# An antibody Fv against the arginine-rich face of Oant_1614

The surface that this antibody Fv covered on the UPF0386 protein Oant_1614 was mostly loop, bordered by helices and a short piece of strand. It displayed many arginines, with a methionine and aromatic side chains among them. All structures here, and all gains and losses in binding, were computational estimates rather than measurements.

Target sequence: MNISRMEQRVLHVLAQGGYIRHQREDGHICEIECFTREGYLLSDCTMAVFQQLRRKRLIESRMGSPYRISFKGRENVRAQLNNR

Starting binder: VH: EVQLQESGPSLVKPSQTLSLTCSVTGDPDTDDYWSWIRKFPGNKLEYMGYINFDGYTDYHPSLKSRISITRDTSKNQYYLQLNSVTTEDTATYYCASGLIAVWGAGTTVTVSS VL: DIVLTQSPATLSVTPGDSVSLSCRASQSVSNYLHWYQQKSHESPRLLIKYASTLASGIPSRFSGSGSGTDFTLSINSVETEDFGMYFCQQDERPPYTFGGGTKLEIK

The predicted pose of the binder on its target:
């Protein structure tokens, strides 16, 4: 799977308990904010990065909650930690 | 707020295809996932599978050869097809949104000769 | 497959009692454990998501705790509308599974 450096940074933040809040207008996601587990804003998480992670199914929203890392995303992070 | 309503036949003969529709009203894009779940006689719940916002599907392995979940986003409708049914497929079928957050009313399907 | 074992199977109580329902997973599900209520002739209703987060519109007498393999749903001062079935459900990994349920009934 091809993941940019910015996508990797966001994914690792989410793997450690971070989350992405979102706002919708007319069914479209119009704003997002990515937070560390401690609640600090990660400005590197642009709409473009968010949409790529979502398209790749590395992040997900379930149960009316903010976006979090998916099972596939957690597997991707584990594979990258083993990368040589 | 999202509301879901299942529709389809209440009686299907063995070897036929069970086809159900989930009609969604309210805010249909609140979450990424739309699921089908069934409840057998005896209160056992089985998660059947989902379709996500981009059309990707994931199915319970025991159903993978017979199940199809599809959607028509212009109608806010989600569909379940279950091929080659047997009496063991007799259940109440539910659709759900937010993966398994908001449930439809359920529709009881009996598979019988 | 991750098996969820709920206990007790039936819990008979008087309104006003406080109760705890157990759900135990055969493998860790982290906090990907959710609780549902199903009353007679109704569809399931989400009560608790992610082990401990109260779902929208659910009374504060409901609470959830646990992580990993052992989870508890607590109801502080049971009310008459609380009688029914309670299910736990995991979505940490496919196939997603439900527990067998606990019936909460009037004594």
């Amino acid at each position: 799977m091809n993941i940019s450096r910015m996508e990797q940074r966001v994914l690792h933040v989410l793997a450690q308990g971070g989350y992405i809040r979102h706002q919708r207008e007319d069914g479209h996601i119009c704003e997002i904010e990515c937070f560390t587990r401690e609640g600090y804003l990660l400005s590197d998480c642009t709409m473009a990065v968010f949409q790529q992670l979502r398209r790749k199914r590395l992040i997900e929203s379930r149960m009316g909650s903010p976006y979090r890392i998916s099972f596939k995303g957690r597997e991707n992070v584990r594979a990258q930690l083993n990368n040589r | 707020e999202v509301q879901l309503q299942e529709s389809g036949p209440s009686l299907v003969k063995p070897s036929q295809t069970l086809s159900l529709t989930c009609s969604v009203t309210g805010d249909p894009d609140t979450d990424d996932y739309w699921s089908w779940i069934r409840k057998f006689p005896g209160n056992k719940l089985e998660y059947m599978g989902y379709i996500n916002f981009d059309g990707y599907t994931d199915y319970h392995p025991s159903l993978k050869s017979r199940i199809s979940i599809t959607r028509d986003t212009s109608k806010n409708q989600y569909y379940l097809q279950l091929n080659s049914v047997t009496t063991e497929d007799t259940a109440t079928y539910y659709c759900a949104s937010g993966l398994i957050a908001v449930w439809g009313a359920g529709t009881t399907v009996t598979v019988s000769s | 497959d991750i098996v969820l074992t709920q206990s007790p199977a039936t819990l008979s109580v008087t309104p006003g009692d406080s109760v705890s329902l157990s759900c135990r997973a055969s493998q860790s599900v982290s906090n990907y454990l959710h609780w549902y209520q199903q009353k007679s002739h109704e569809s399931p209703r989400l009560l608790i998501k992610y082990a401990s987060t109260l779902a929208s519109g659910i009374p504060s007498r409901f609470s959830g705790s646990g992580s990993g393999t052992d989870f508890t749903l607590s109801i502080n001062s049971v009310e008459t509308e609380d009688f029914g079935m309670y299910f736990c459900q995991q979505d940490e990994r496919p196939p997603y599974t439900f527990g067998g349920g606990t019936k909460l009934e009037i004594k």

Residues are numbered sequentially along each chain, not by an antibody convention. Each step was compared with the parent, the best design up to that point.

## 1. Heavy-chain 53 and light-chain 50

The predicted verdict on F to M at heavy-chain position 53, with Y to N at light-chain position 50, was much worse binding. In CDR-H2, F53 had rested against target R54, while Y50 in CDR-L2 had only grazed target R62, M63 and S65. The variant could not be placed reliably, and neither substitution could be blamed alone.

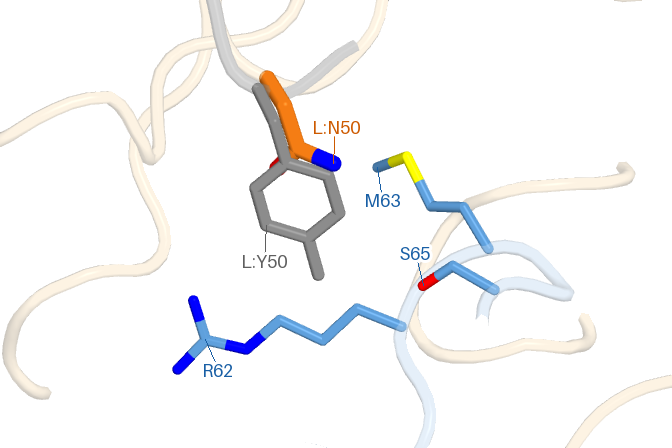
Light-chain Y to N at position 50 near target R62, M63 and S65, with the old side chain gray, the new one orange and target residues blue. Here and below, any dashes link polar atoms that lie close in one sampled model; the text counts only contacts that most of the models share.

## 2. Heavy-chain 52 and 53

Compared with the parent, the binder carrying N to W at heavy-chain position 52 and F to E at position 53 showed a large loss of predicted affinity. N52 had lain at the edge of target R57. Glutamate might have paired with target R54, but no dependable complex emerged. The added bulk, the missing ring or both may have been responsible.

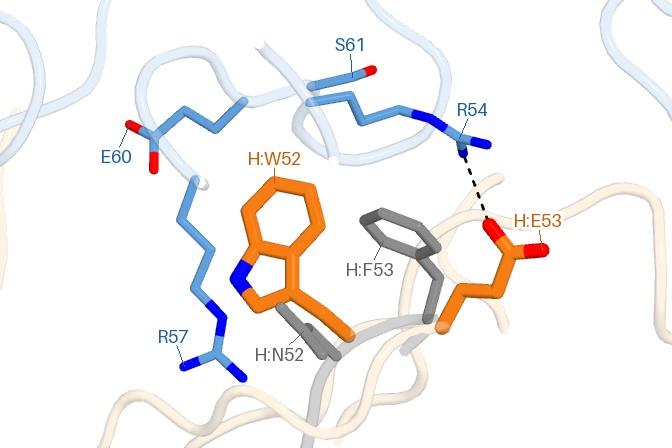
Heavy-chain N to W at position 52 and F to E at position 53, with target R54, R57, E60 and S61.

## 3. Heavy-chain 52

This step examined N to R at heavy-chain position 52, and the prediction was enhanced binding. The longer side chain hydrogen-bonded to the backbone of target R54 and lay along target R57. These gains apparently outweighed the like charge of R57 and the loss of polar contacts from light-chain Y32 and E92 to target R74. The variant became the parent.

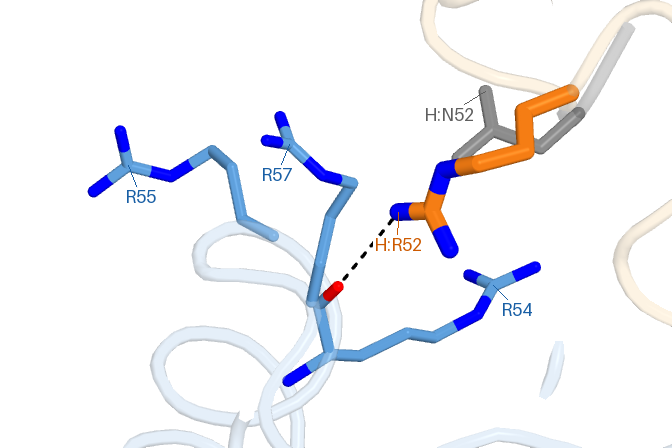
Heavy-chain N to R at position 52, with target R54, R55 and R57.

## 4. Heavy-chain 30 and light-chain 31

Predicted binding improved with T to Q at heavy-chain position 30 and N to D at light-chain position 31. In CDR-L1, D31 formed a salt bridge with target R68, where asparagine had made no lasting contact. In CDR-H1, Q30 lacked the backbone hydrogen bond of T30 to target R24, but heavy-chain D32 gained a salt bridge to that arginine. Charge pairing was a plausible explanation, although neither substitution was tested alone. Both were carried forward.

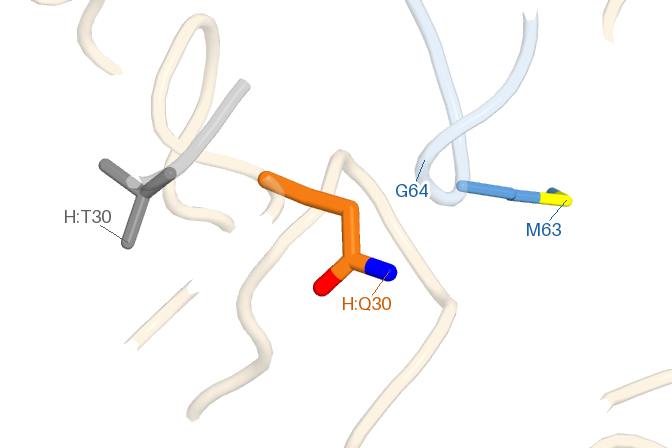
Heavy-chain T to Q at position 30, with target M63 and G64.

## 5. Heavy-chain 53 and light-chain 31

Relative to the parent, the binder with F to Q at heavy-chain position 53 and D to Q at light-chain position 31 lost much of its predicted affinity. It gave up the ring against target R54 and the charge that paired with target R68. Its position on the target was uncertain, and the two effects could not be separated.

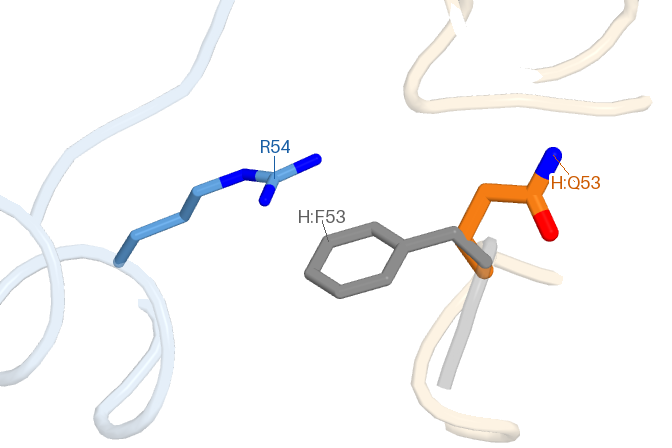
Heavy-chain F to Q at position 53 beside target R54, with the variant laid onto the parent's pose.

## 6. Heavy-chain 31, 99 and 101

For heavy-chain D to F at position 31, L to F at position 99 and A to Y at position 101, the prediction was stronger binding. In CDR-H3, F99 touched target R62 and M63, whereas leucine had reached only R62. Y101 extended alanine's contact with target M63 to G64. F31, like the aspartate before it, barely met the target.

Fuller packing around the methionine may have offset the hydrogen bonds lost from heavy-chain D32 to the target S61 backbone and from heavy-chain Y33 to target E60. All three substitutions entered the parent, with the credit undivided.

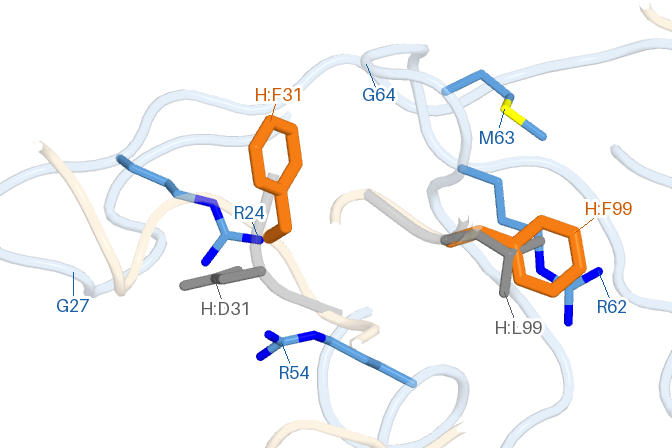
Heavy-chain D to F at position 31 and L to F at position 99, with target R24, G27, R54, R62, M63 and G64.

## 7. Heavy-chain 99 and 101, and light-chain 91

The computed verdict on heavy-chain F to D at position 99 and Y to N at position 101, with light-chain D to L at position 91, was far weaker binding. Small polar groups replaced the rings around target M63, and CDR-L3 lost the carboxylate that paired with target R62. No trustworthy arrangement of the complex was found.

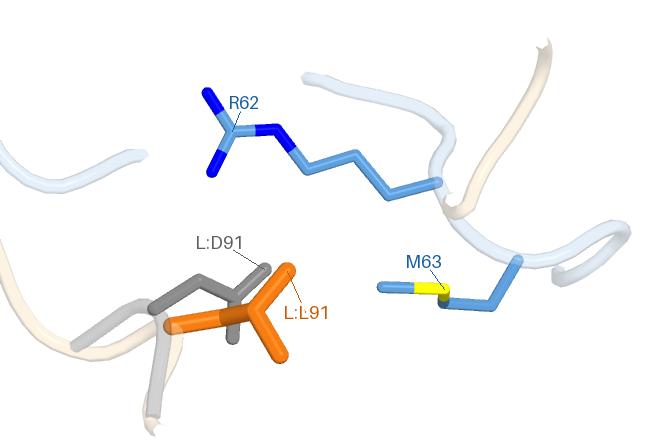
Light-chain D to L at position 91 near target R62 and M63, with the variant laid onto the parent's pose.

## 8. Heavy-chain 50 and light-chain 93

Against the parent, the binder carrying Y to W at heavy-chain position 50 and R to E at light-chain position 93 showed a steep fall in predicted affinity. Y50 had only brushed target R62, while R93 in CDR-L3 had lain against target F71. Glutamate is a poorer partner than arginine for an aromatic face, but without a reliable model, crowding by tryptophan remained equally possible.

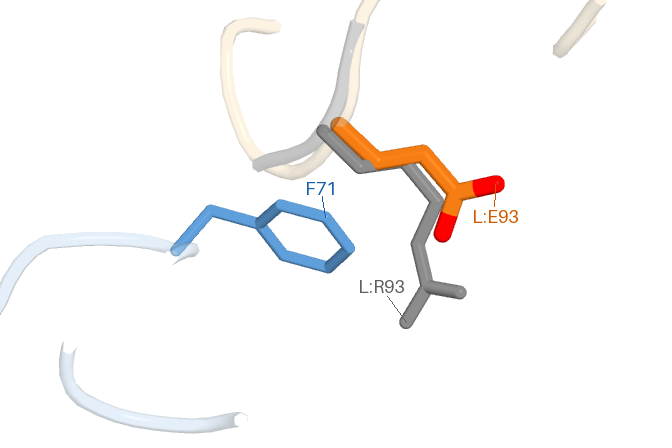
Light-chain R to E at position 93 beside target F71, with the variant laid onto the parent's pose.

## 9. Light-chain 91

This step tested D to Q at light-chain position 91, and the prediction was greatly reduced binding. D91 had formed a salt bridge with target R62 while sitting near the like-charged target E60. A neutral amide would remove both attraction and repulsion, and the variant found no convincing pose. The attraction seemed to matter more.

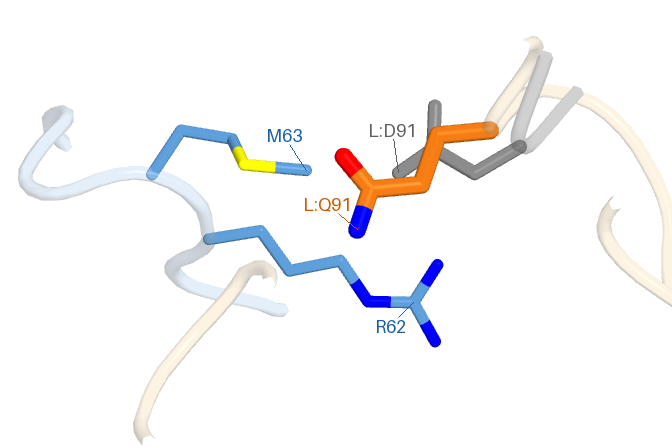
Light-chain D to Q at position 91 near target R62 and M63, with the variant laid onto the parent's pose.

## 10. Light-chain 91

Predicted binding worsened sharply with D to M at light-chain position 91. Methionine offered flexible nonpolar surface but no charge for target R62, and the complex could not be modelled with confidence. Together with the glutamine and leucine variants, this suggested a need for a short acidic side chain.

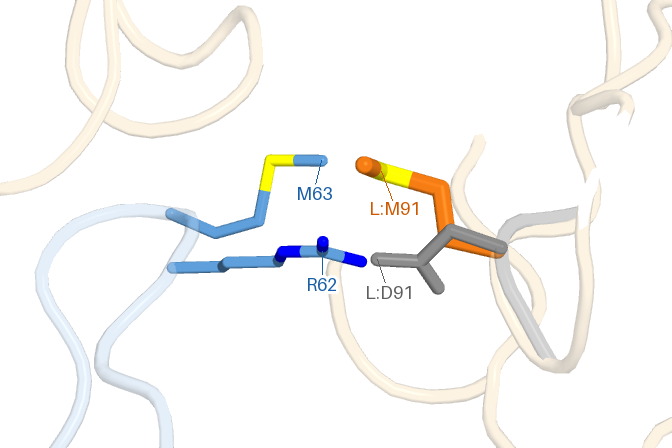
Light-chain D to M at position 91 near target R62 and M63, with the variant laid onto the parent's pose.

## 11. Light-chain 50 and 96

In comparison with the parent, the binder with Y to Q at both light-chain positions 50 and 96 showed a large computed loss of affinity. Q50 still touched target R68, as tyrosine had, but Q96 in CDR-L3 lost the hydrogen bond to target R62. Heavy-chain Y33 also slipped off that arginine. A loosened hold on R62 may have contributed, although neither substitution was isolated.

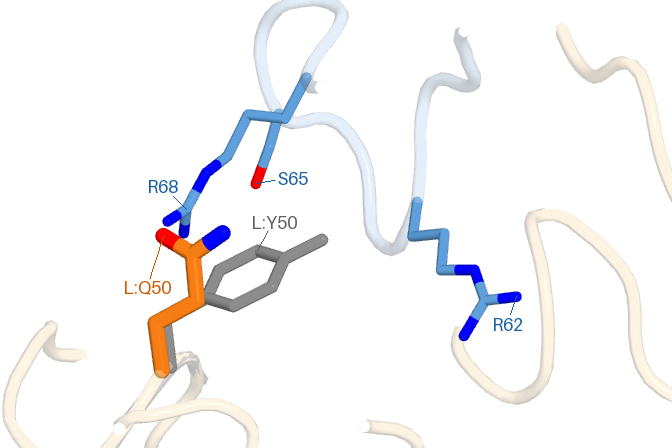
Light-chain Y to Q at position 50, with target R62, S65 and R68.

## 12. Heavy-chain 101

For Y to T at heavy-chain position 101, the prediction was reduced binding. Threonine kept contact with target M63 but did not reach G64. Light-chain L46 left the methionine as light-chain Y50 moved against it. This single substitution suggested that the reach of tyrosine was useful.

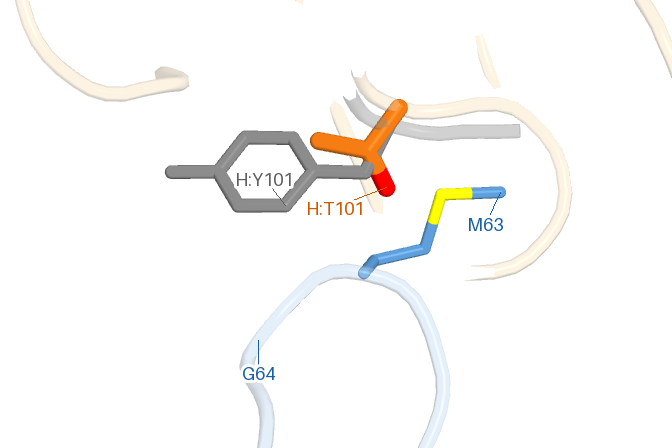
Heavy-chain Y to T at position 101, with target M63 and G64.

## 13. Heavy-chain 101 and light-chain 32

The modelled verdict on Y to N at heavy-chain position 101, with Y to W at light-chain position 32, was much poorer binding. N101 touched target M63 but fell short of G64. In CDR-L1, W32 preserved the packing against target R68 and R74 but not the hydrogen bond to R74. Either loss could have mattered.

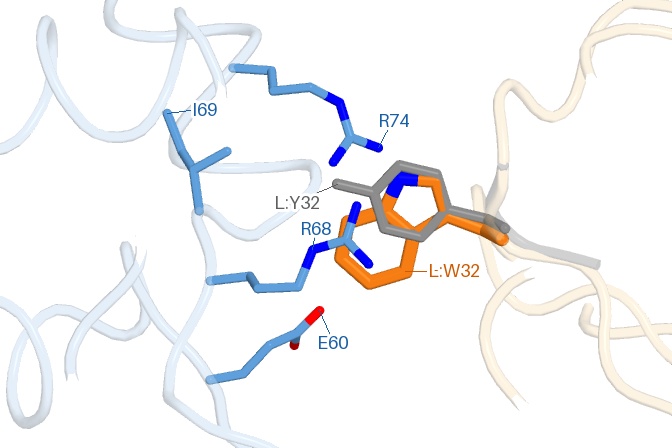
Light-chain Y to W at position 32, with target E60, R68, I69 and R74.

## 14. Heavy-chain 99 and light-chain 93

Beside the parent, the binder carrying F to S at heavy-chain position 99 and R to I at light-chain position 93 had far lower predicted affinity. Serine still met target R62 but no longer M63, and isoleucine made no stable contact in place of arginine's with target F71. Both shorter side chains thus withdrew from nonpolar target surface.

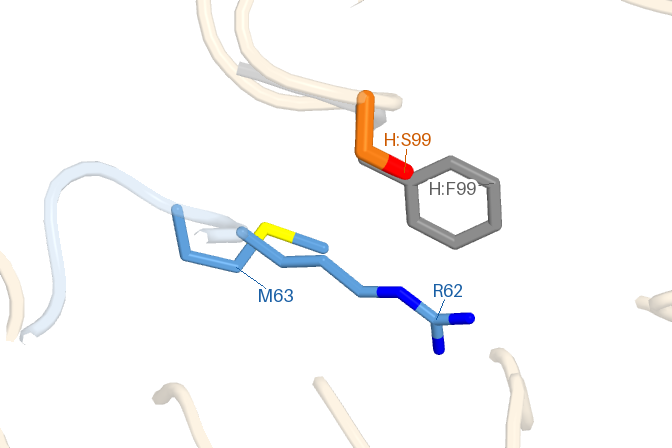
Heavy-chain F to S at position 99, with target R62 and M63.

## 15. Heavy-chain 98 and light-chain 31

This step examined G to A at heavy-chain position 98 and D to E at light-chain position 31, and binding was predicted to fall steeply. A98 lost glycine's backbone-to-backbone hydrogen bond with target M63, perhaps because its methyl group hindered close approach. E31 kept the charge but lost the salt bridge to target R68. Geometry seemed important, though the blame could not be apportioned.

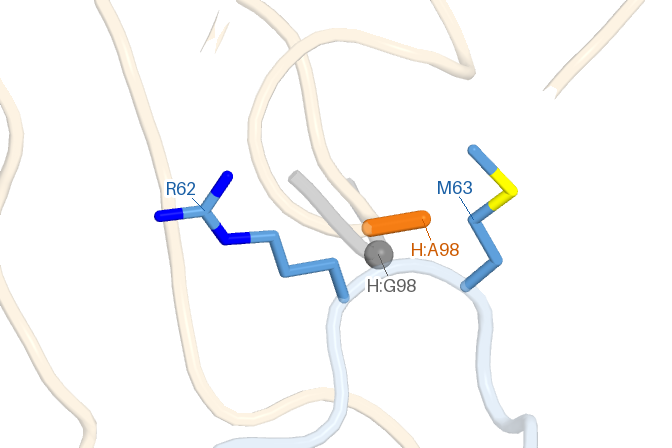
Heavy-chain G to A at position 98, with target R62 and M63.

## 16. Light-chain 93

Predicted binding worsened with R to I at light-chain position 93 alone. The contact with target F71 again disappeared, suggesting that hydrophobicity could not replace the length or charge of arginine. The decline was smaller than in step 14, which implied that serine at heavy-chain position 99 had carried its own cost.

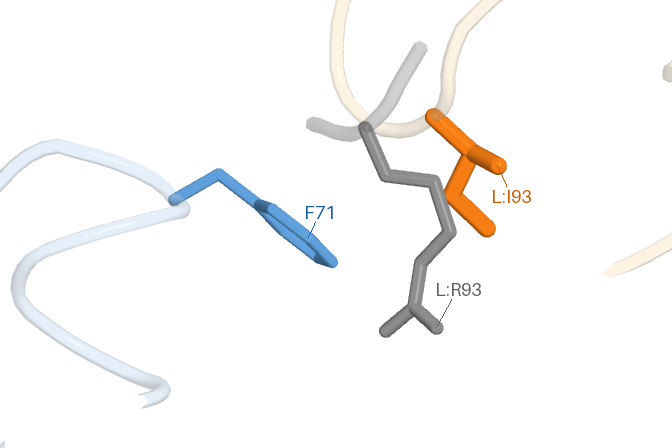
Light-chain R to I at position 93, with target F71.

## 17. Heavy-chain 56 and 101

Compared with the parent, the binder with heavy-chain Y to D at position 56 and Y to F at position 101 showed a large drop in expected affinity. In CDR-H2, D56 kept contact with target R57 and added a salt bridge. F101 retained target M63 but lost G64, and heavy-chain F99 came away from M63. The new ion pair did not rescue the combination, and the contacts did not settle which substitution was costly.

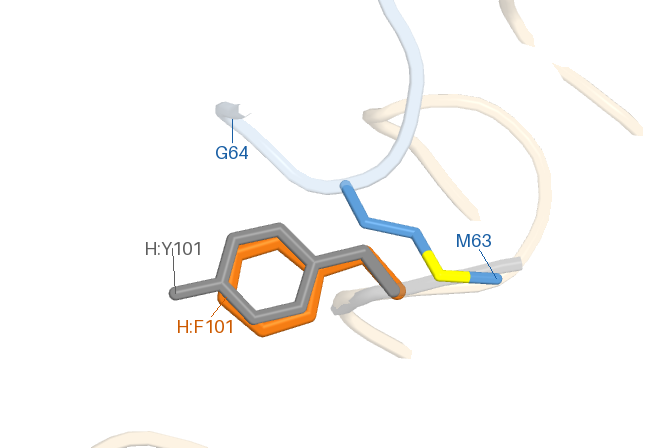
Heavy-chain Y to F at position 101, with target M63 and G64.

## What the target favored

The best design was the product of step 6, with a confidently modelled interface and far better predicted binding than the start. It carried heavy-chain Q30, F31, R52, F99 and Y101, and light-chain D31.

Final binder: VH: EVQLQESGPSLVKPSQTLSLTCSVTGDPDQFDYWSWIRKFPGNKLEYMGYIRFDGYTDYHPSLKSRISITRDTSKNQYYLQLNSVTTEDTATYYCASGFIYVWGAGTTVTVSS VL: DIVLTQSPATLSVTPGDSVSLSCRASQSVSDYLHWYQQKSHESPRLLIKYASTLASGIPSRFSGSGSGTDFTLSINSVETEDFGMYFCQQDERPPYTFGGGTKLEIK

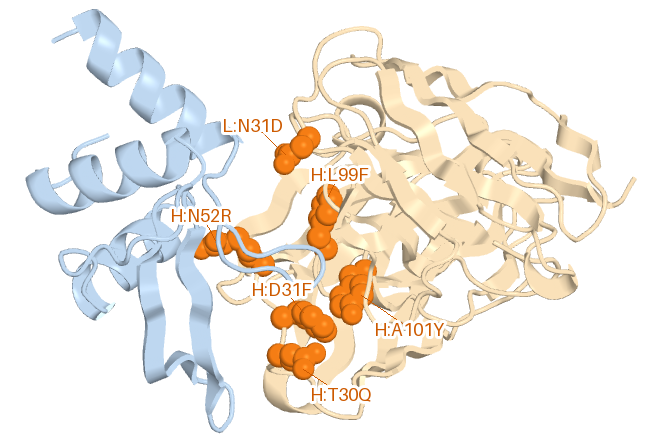
The whole final complex, with the target pale blue, the binder pale orange and side chains that differ from the start as orange spheres.

The predictions favored a close fit around loop residues R62, M63 and G64 of the target. R62 was best served by aspartate at light-chain 91 and a hydrogen-bonding tyrosine at light-chain 96. M63 and G64 suited aromatic rings at heavy-chain 99 and 101, next to a glycine at 98 that allowed backbone pairing.

Around this center, the favored design set acids against arginines: heavy-chain D32 with target R24 and R54, light-chain D31 with target R68, and light-chain E92 with target R74. It also laid rings against them, with heavy-chain F53 on R54, heavy-chain Y56 on R57 and light-chain Y32 on R68 and R74. Even on this basic surface, arginine was preferred at heavy-chain 52, where it reached the target backbone, and at light-chain 93, against target F71.

The clearest changes to avoid were neutralizing light-chain D91 and shortening heavy-chain Y101 or light-chain R93. The predictions also disfavored exchanging interface rings for acids, though that evidence came only from combined substitutions.